The target is a bacterial DUF2442 domain-containing protein, and the sequence used may be a single domain of it.

Target sequence: MRTHKVLNITNTKLLDGYRIALSFDDGHQQIVDFTPFLSSSHHPCVRAYLDPSLFAQFDLRHGELVWGDFDLCFPIMDLYNNTLLHDGERLAVA

The binder is a 122-residue nanobody with the starting sequence: QVQLQESGGGLVQAGGSLRLSCAVSGSISSIASLDWYRQAPGKQRELVASLLLGGLTYYADSVKGRFTITRDNAKNTVYLQMNSLKPEDTAVYYCHAEVPRGRYSYDADDYWGQGTQVTVSS

Co-folded model of the target and the binder:
């Protein structure tokens, strides 16, 4: 019954570069810099988001940050903690 | 609706300081962030500083350590303290607010002030 711990993003704000400010429904706020993840990826579908206009086209769906039709998304705890990279490339694309 | 009115711009020598003010009125409780942008002639408008509702602040790399964004809730005013000003800080500075269209909404309305000119002479 402890499903009430579902963590959701309630607000997004594109800053500059590849940085996004995120607000979570528990009151936490985080600034996530996607530059290291995007620039270190070897997947062309991920590297396409180095285009600033494409990067800016993120969306919130069901409290999750997504690009495209789930072409690029991240585990919510990685966003919460700003821990997108682990020992090199970490692809979160569905 | 949100109304924003900037003041405090002017001419200042390099190395000097200015404090910009932005009076905020209207549906203030709906604001998710208050920001300062700037635009120099022939350049794109750029983010200078952001203050999120929860208190988180963000600064562009070009102004970090020199500029400070603060808010006075009693006066419904946001400030940009600009220290160690450089000629490249010359621009029209705009106050900006984002208002989400709903909880969990990715859409937001943007509100802009009219701008205040800051000119930094060498």
């Amino acid at each position: 019954m402890r499903t009430h711990k579902v963590l959701n993003i309630t607000n997004t704000k594109l800053l500059d570069g590849y940085r996004i400010a995120l607000s979570f429904d528990d009151g936490h706020q985080q600034i996530v810099d996607f530059t290291p993840f995007l620039s270190s990826s070897h997947h062309p579908c991920v590297r396409a988001y180095l285009d600033p206009s494409l990067f800016a086209q993120f969306d919130l769906r069901h409290g999750e940050l997504v690009w495209g039709d789930f072409d690029l998304c991240f585990p919510i705890m990685d966003l919460y903690n700003n821990t997108l990279l682990h020992d090199g490339e970490r692809l979160a694309v569905a | 609706q949100v109304q924003l009115q900037e003041s405090g711009g002017g001419l200042v020598q390099a190395g000097g300081s200015l404090r910009l003010s932005c009076a905020v009125s209207g549906s203030i409780s709906s604001i998710a962030s208050l920001d300062w942008y700037r635009q120099a002639p022939g350049k794109q408008r750029e983010l200078v500083a952001s203050l999120l509702l929860g208190g988180l602040t963000y600064y562009a790399d070009s102004v970090k350590g020199r500029f400070t964004i603060t808010r006075d809730n009693a006066k419904n005013t946001v400030y940009l303290q600009m220290n160690s000003l450089k000629p490249e800080d010359t621009a029209v500075y705009y106050c900006h607010a984002e208002v989400p269209r709903g909880r969990y909404s990715y859409d937001a309305d943007d509100y802009w002030g009219q701008g205040t000119q800051v000119t930094v002479s060498s």

The site lies on the target's strands and comprises N11, T12, K13, L15, D16, R19, A21, S23, Q29, Q30, I31 and L60. Both chains are numbered sequentially, with no antibody scheme. All structures and effects described here are model predictions, and no binding was measured. Each round mutates the reference, the best binder so far, which changes only when a variant outperforms it.

Round 1 tests L52->T + G54->V + S105->A, and predicted affinity is sharply reduced. In CDR2, L52 had packed on target A21 and Q29, while G54 and CDR3's S105 only grazed the target. The variant has no reliable pose, so the loss cannot be traced to one mutation.

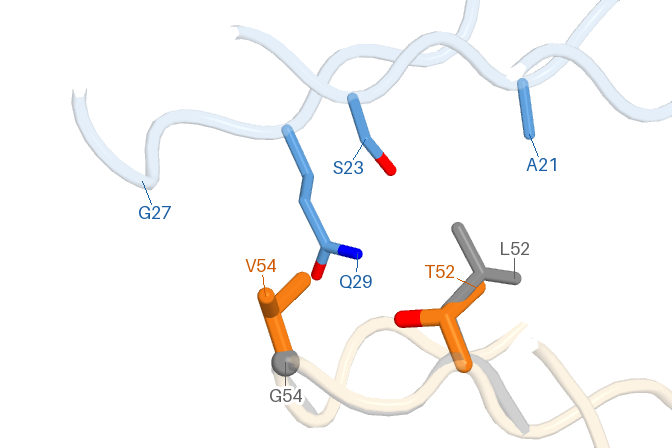
L52->T and G54->V overlaid on the reference pose near target A21, S23 and Q29, with old side chains gray, new ones orange and target residues blue. Only one of the repeated predictions is pictured each time, with dashes for its possible hydrogen bonds; the text goes by what most predictions agree on, which may be fewer bonds.

Round 2 scores Y106->H as a predicted gain. The CDR3 tyrosine lay against target D59 and L60. Histidine keeps the D59 contact and adds a hydrogen bond to it, suggesting that the smaller polar ring suits this acidic neighbor. The variant becomes the reference.

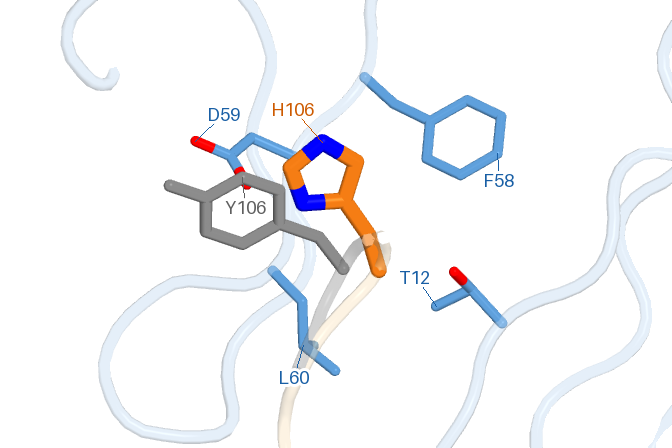
Y106->H beside target D59 and L60.

In round 3, S50->D + L56->I + E98->I is predicted to perform far worse than the reference, and cannot be placed with confidence. E98 in CDR3 had formed a salt bridge with target K13, which isoleucine cannot do. However, D50 also puts a charge near target L15, and I56 reshapes a CDR2 side chain that rested on target Q29, Q30 and I31.

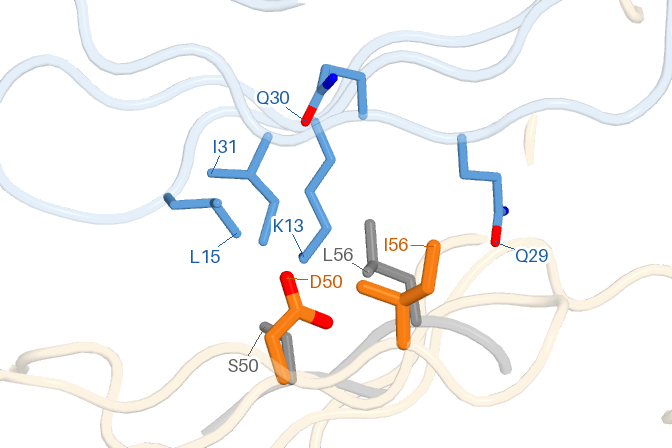
L56->I and S50->D overlaid on the reference pose near target K13, L15, Q29 and I31.

For G54->A + P100->R + H106->Y in round 4, modelled binding deteriorates severely. A54 gains contact with target Q29, and R100 in CDR3 only brushes T10 and N11. Restoring tyrosine at 106 removes the bond to target D59, and binder Y104 leaves target T10. The reversal probably contributes, though the other mutations may too.

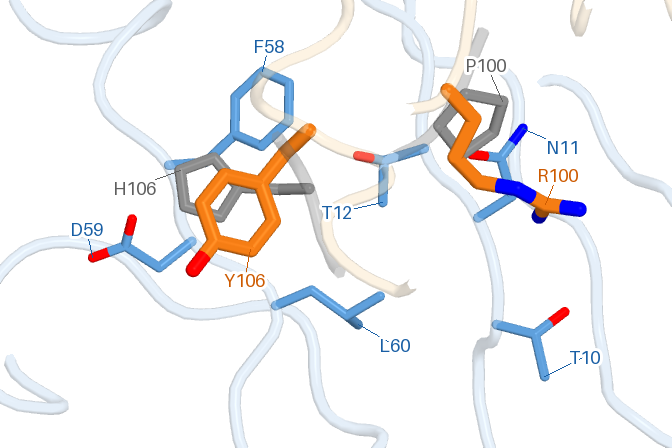
H106->Y and P100->R with target T10, N11, D59 and L60.

With L56->R + Y58->L + S105->Y in round 5, predicted binding weakens greatly and no dependable pose emerges. Y58 in CDR2 had covered target L15, D16, R19 and I31 and hydrogen-bonded to the charged pair. Losing that ring together with the neighboring leucine plausibly dismantles the main hydrophobic contact.

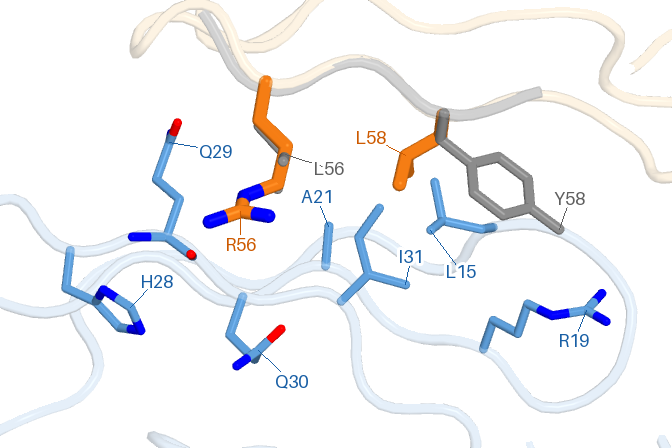
Y58->L and L56->R overlaid on the reference pose near target L15, R19, Q29 and I31.

Given R103->V in round 6, the model expects essentially unaltered binding. Both side chains rest on target T10, so this CDR3 contact appears not to need a charge. The mutation is not retained.

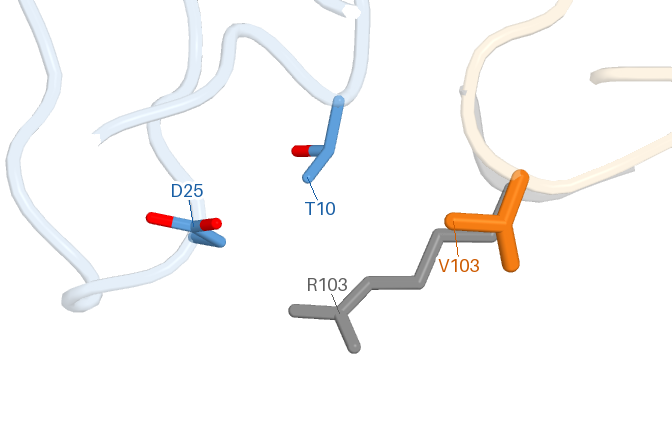
R103->V near target T10 and D25.

In round 7, predicted affinity after L52->Y is much reduced, with no trustworthy pose. Since the mutation stands alone, the loss belongs to position 52. The space that leucine occupies against target A21 and Q29 is probably too tight for tyrosine.

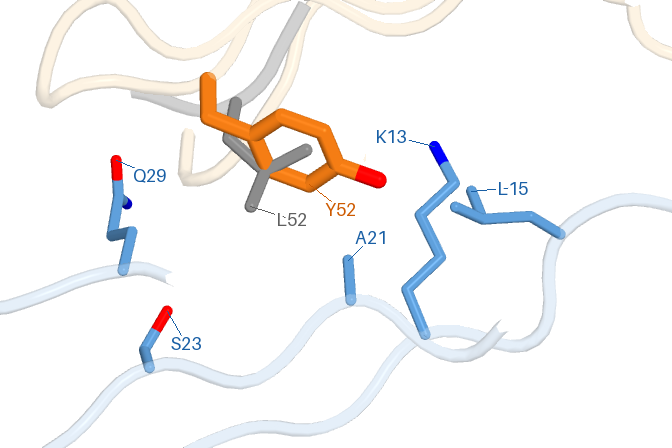
L52->Y among target K13, A21, S23 and Q29.

Round 8 scores L56->D + S105->G as a large predicted loss. Aspartate gives up leucine's packing on target Q29, Q30 and I31 and barely reaches Q29, while position 105 remains marginal. Binder L52 shifts from target Q29 to K13, and H106 loses its bond to D59. A short, charged side chain seems a poor cover for I31.

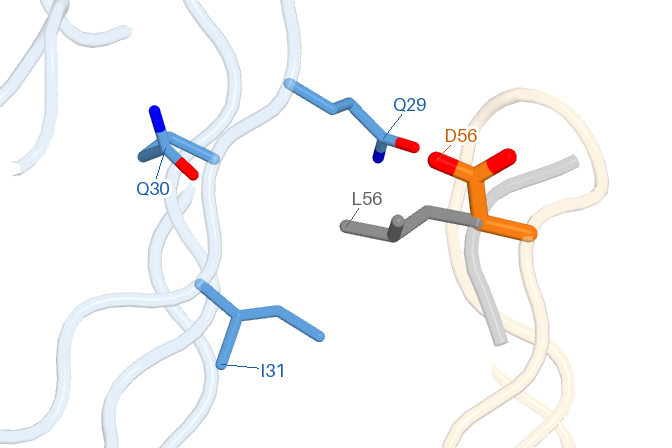
L56->D beside target Q29, Q30 and I31.

In round 9, the S50->I variant is predicted to perform worse than the reference. Isoleucine presses on target K13 and L15, which the CDR2 serine hardly touched, and G55 gains a backbone bond to target Q29. Yet L52 leaves target A21, and framework D61 loses its salt bridge to target R19. The added bulk may displace more useful contacts.

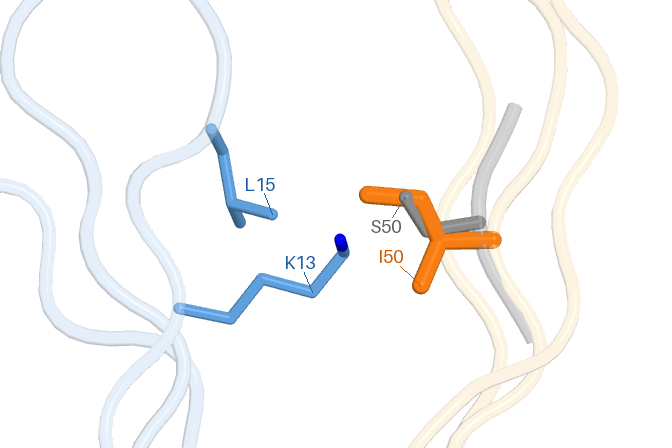
S50->I against target K13 and L15.

For A32->L + Y58->F in round 10, modelled binding is about unchanged, and the reference stays. L32 in CDR1 packs more closely on target N11 than alanine did. F58 loses the hydrogen bonds to target D16 and R19 but keeps all of tyrosine's packing, suggesting that the ring matters more than the hydroxyl.

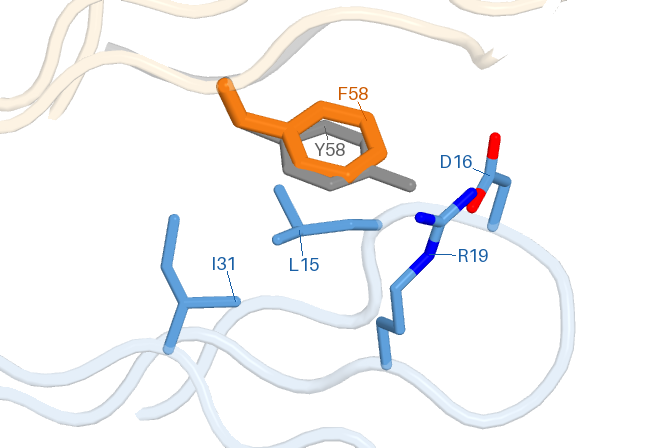
Y58->F with target L15, D16, R19 and I31.

With A32->L + A108->K in round 11, predicted binding improves. Alanine 108 in CDR3 had no stable contact, whereas lysine reaches target N11 and the backbone of T12 and hydrogen-bonds to both. L32 only skims N11, making lysine the likelier source of the gain, although it is not tested alone. Nearby, L52 moves from target Q29 to K13, and L53 gains a backbone bond to Q29. Both mutations enter the reference.

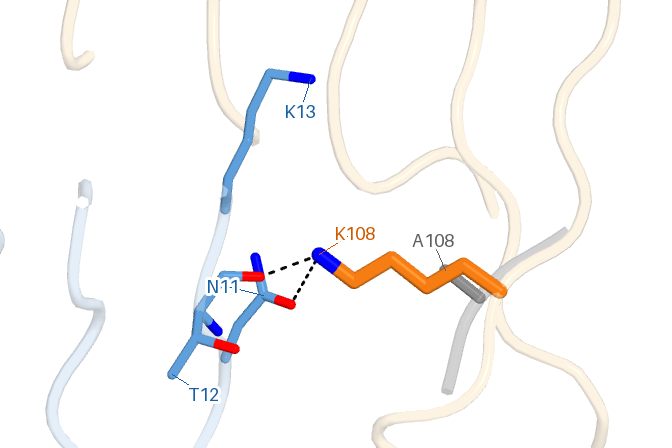
A108->K with target N11, T12 and K13.

Given T57->M in round 12, the model expects much the same binding, and the reference is kept. Either side chain at this CDR2 position makes only glancing contact with target I31.

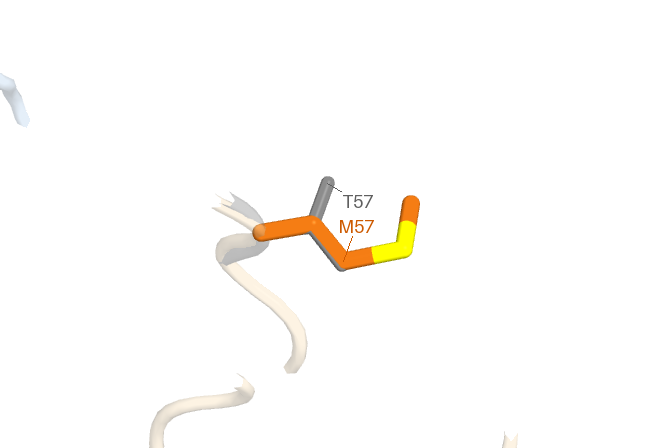
T57->M, with no target residue close enough to be drawn.

In round 13, predicted affinity after L53->I + G55->L is reduced. Neither new side chain does more than graze target Q29. The backbone bonds from binder 53 and 56 to Q29 disappear, with one forming from G54, and K108 loses target N11. Branching at 53 or the loss of a flexible glycine may distort the CDR2 turn.

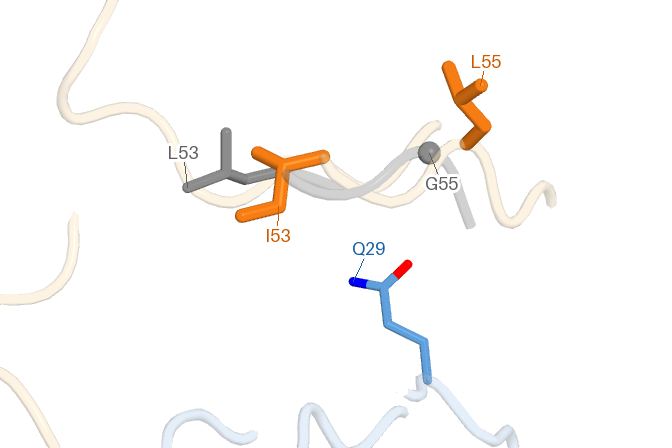
L53->I and G55->L near target Q29.

Round 14 scores G55->R + L56->S as a heavy predicted loss. R55 only brushes target G27 and Q29. S56 hydrogen-bonds to Q29 but lacks leucine's packing on Q29 and I31, and the binder's S33, L53 and K108 each lose a hydrogen bond. A polar contact at 56 does not appear to replace the hydrophobic one.

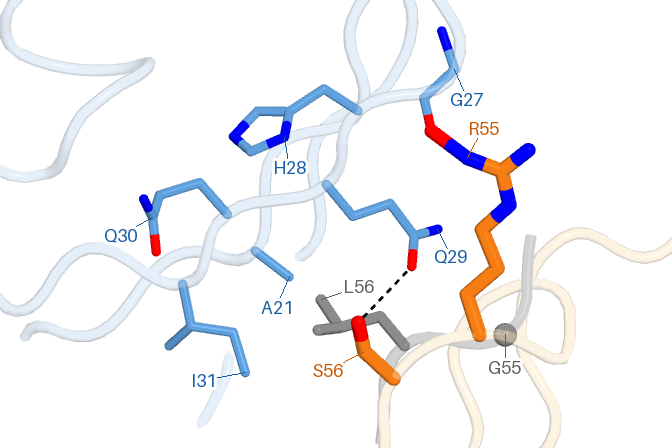
L56->S and G55->R near target G27, Q29 and I31.

In round 15, S33->V + E98->S is predicted to perform far below the reference. Both positions engage target K13. V33 in CDR1 still touches it but cannot hydrogen-bond, and S98 loses the salt bridge and all steady contact. A new bond from binder Y37 to K13 apparently fails to compensate for the lysine's lost partners.

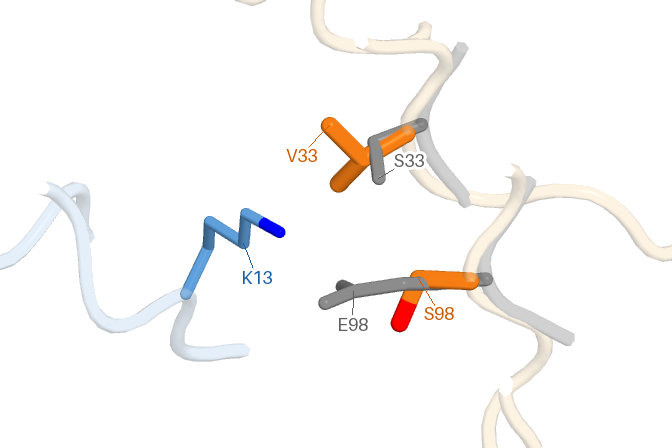
S33->V and E98->S around target K13.

For Y58->R in round 16, modelled binding deteriorates drastically and the pose becomes uncertain. Arginine removes the ring that covered target L15 and I31 and would bring a positive charge close to target R19. Either effect could explain why it fares so differently from phenylalanine.

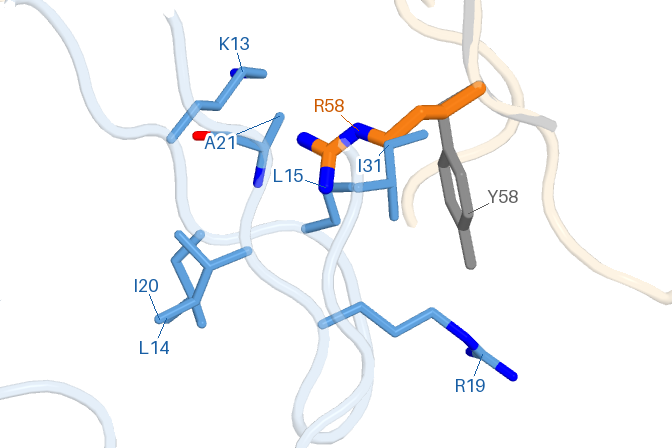
Y58->R overlaid on the reference pose near target L15, R19 and I31.

With S33->R + L53->E + L56->Y in round 17, predicted binding weakens sharply, leaving no credible pose. Arginine replaces a hydrogen-bond partner of target K13 with a like charge, while the other mutations alter two residues whose backbones bonded to target Q29. Their effects cannot be separated.

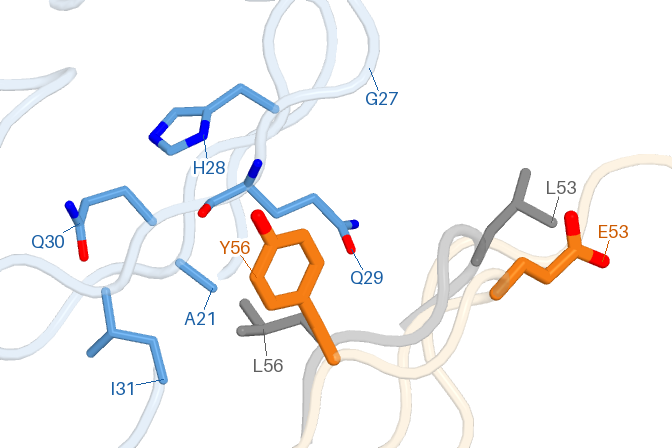
L56->Y and L53->E overlaid on the reference pose near target Q29, Q30 and I31.

Given L32->M + L56->W in round 18, the model expects greatly diminished binding. M32 settles on target N11 and W56 spreads over Q29, Q30 and I31, but the backbone bond from 56 to Q29 is lost, as is the bond from K108 to N11. The larger side chains may gain surface at the cost of hydrogen-bond geometry.

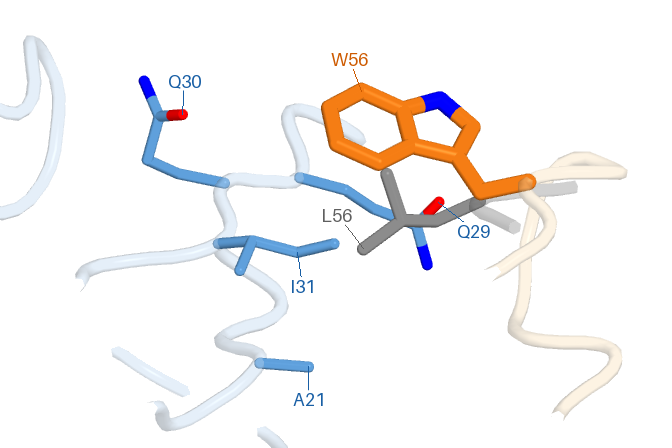
L56->W against target Q29, Q30 and I31.

In round 19, predicted affinity after T57->M + Y58->F + P100->S is improved, and the variant becomes the reference. M57 still grazes target I31, F58 keeps the ring's packing without its hydrogen bonds, and position 100 makes no lasting contact before or after. These contacts do not explain the gain. T57->M was neutral alone and Y58->F was part of a neutral pair, so P100->S or the combination may be responsible.

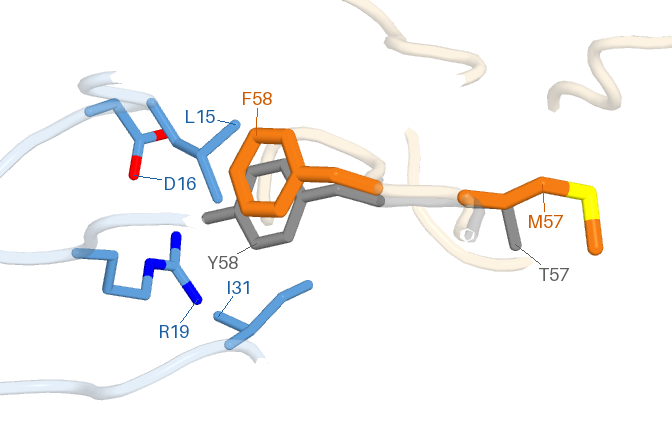
Y58->F and T57->M with target L15, D16, R19 and I31.

This variant is the best overall, with a confidently modelled interface and far better predicted binding than the start. It carries A32->L + T57->M + Y58->F + P100->S + Y106->H + A108->K.

Final sequence: QVQLQESGGGLVQAGGSLRLSCAVSGSISSILSLDWYRQAPGKQRELVASLLLGGLMFYADSVKGRFTITRDNAKNTVYLQMNSLKPEDTAVYYCHAEVSRGRYSHDKDDYWGQGTQVTVSS

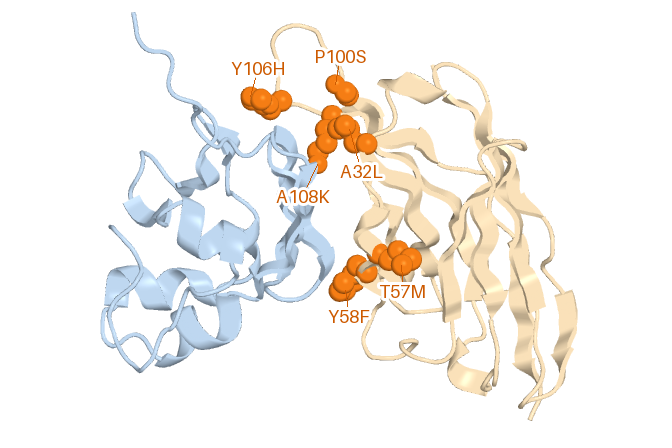
The final complex, with the target pale blue, the binder pale orange and side chains that differ from the start as orange spheres.

The predictions favor a binder that surrounds target K13 with acidic partners, D35 and E98, and a small polar residue at 33. They favor an uncharged aromatic ring at 58 over target L15, D16, R19 and I31, supported by framework L47 on L15 and D61 paired with R19. In CDR2, they favor leucine at 52 and 56 and a turn that keeps the backbone bonds from 53, 55 and 56 to target Q29. Every variant replacing L56 fares far worse, though each carries other mutations.

In CDR3, the model favors lysine at 108, reaching target N11 and T12, and histidine over tyrosine at 106, although in the final complex H106 rests on target L60 without the D59 bond. Positions 57 and 103 tolerate the substitutions tried. The predictions argue against extra bulk at 50 or 52, arginine at 58, large side chains in place of G55, and mutations that strip target K13 of its polar partners.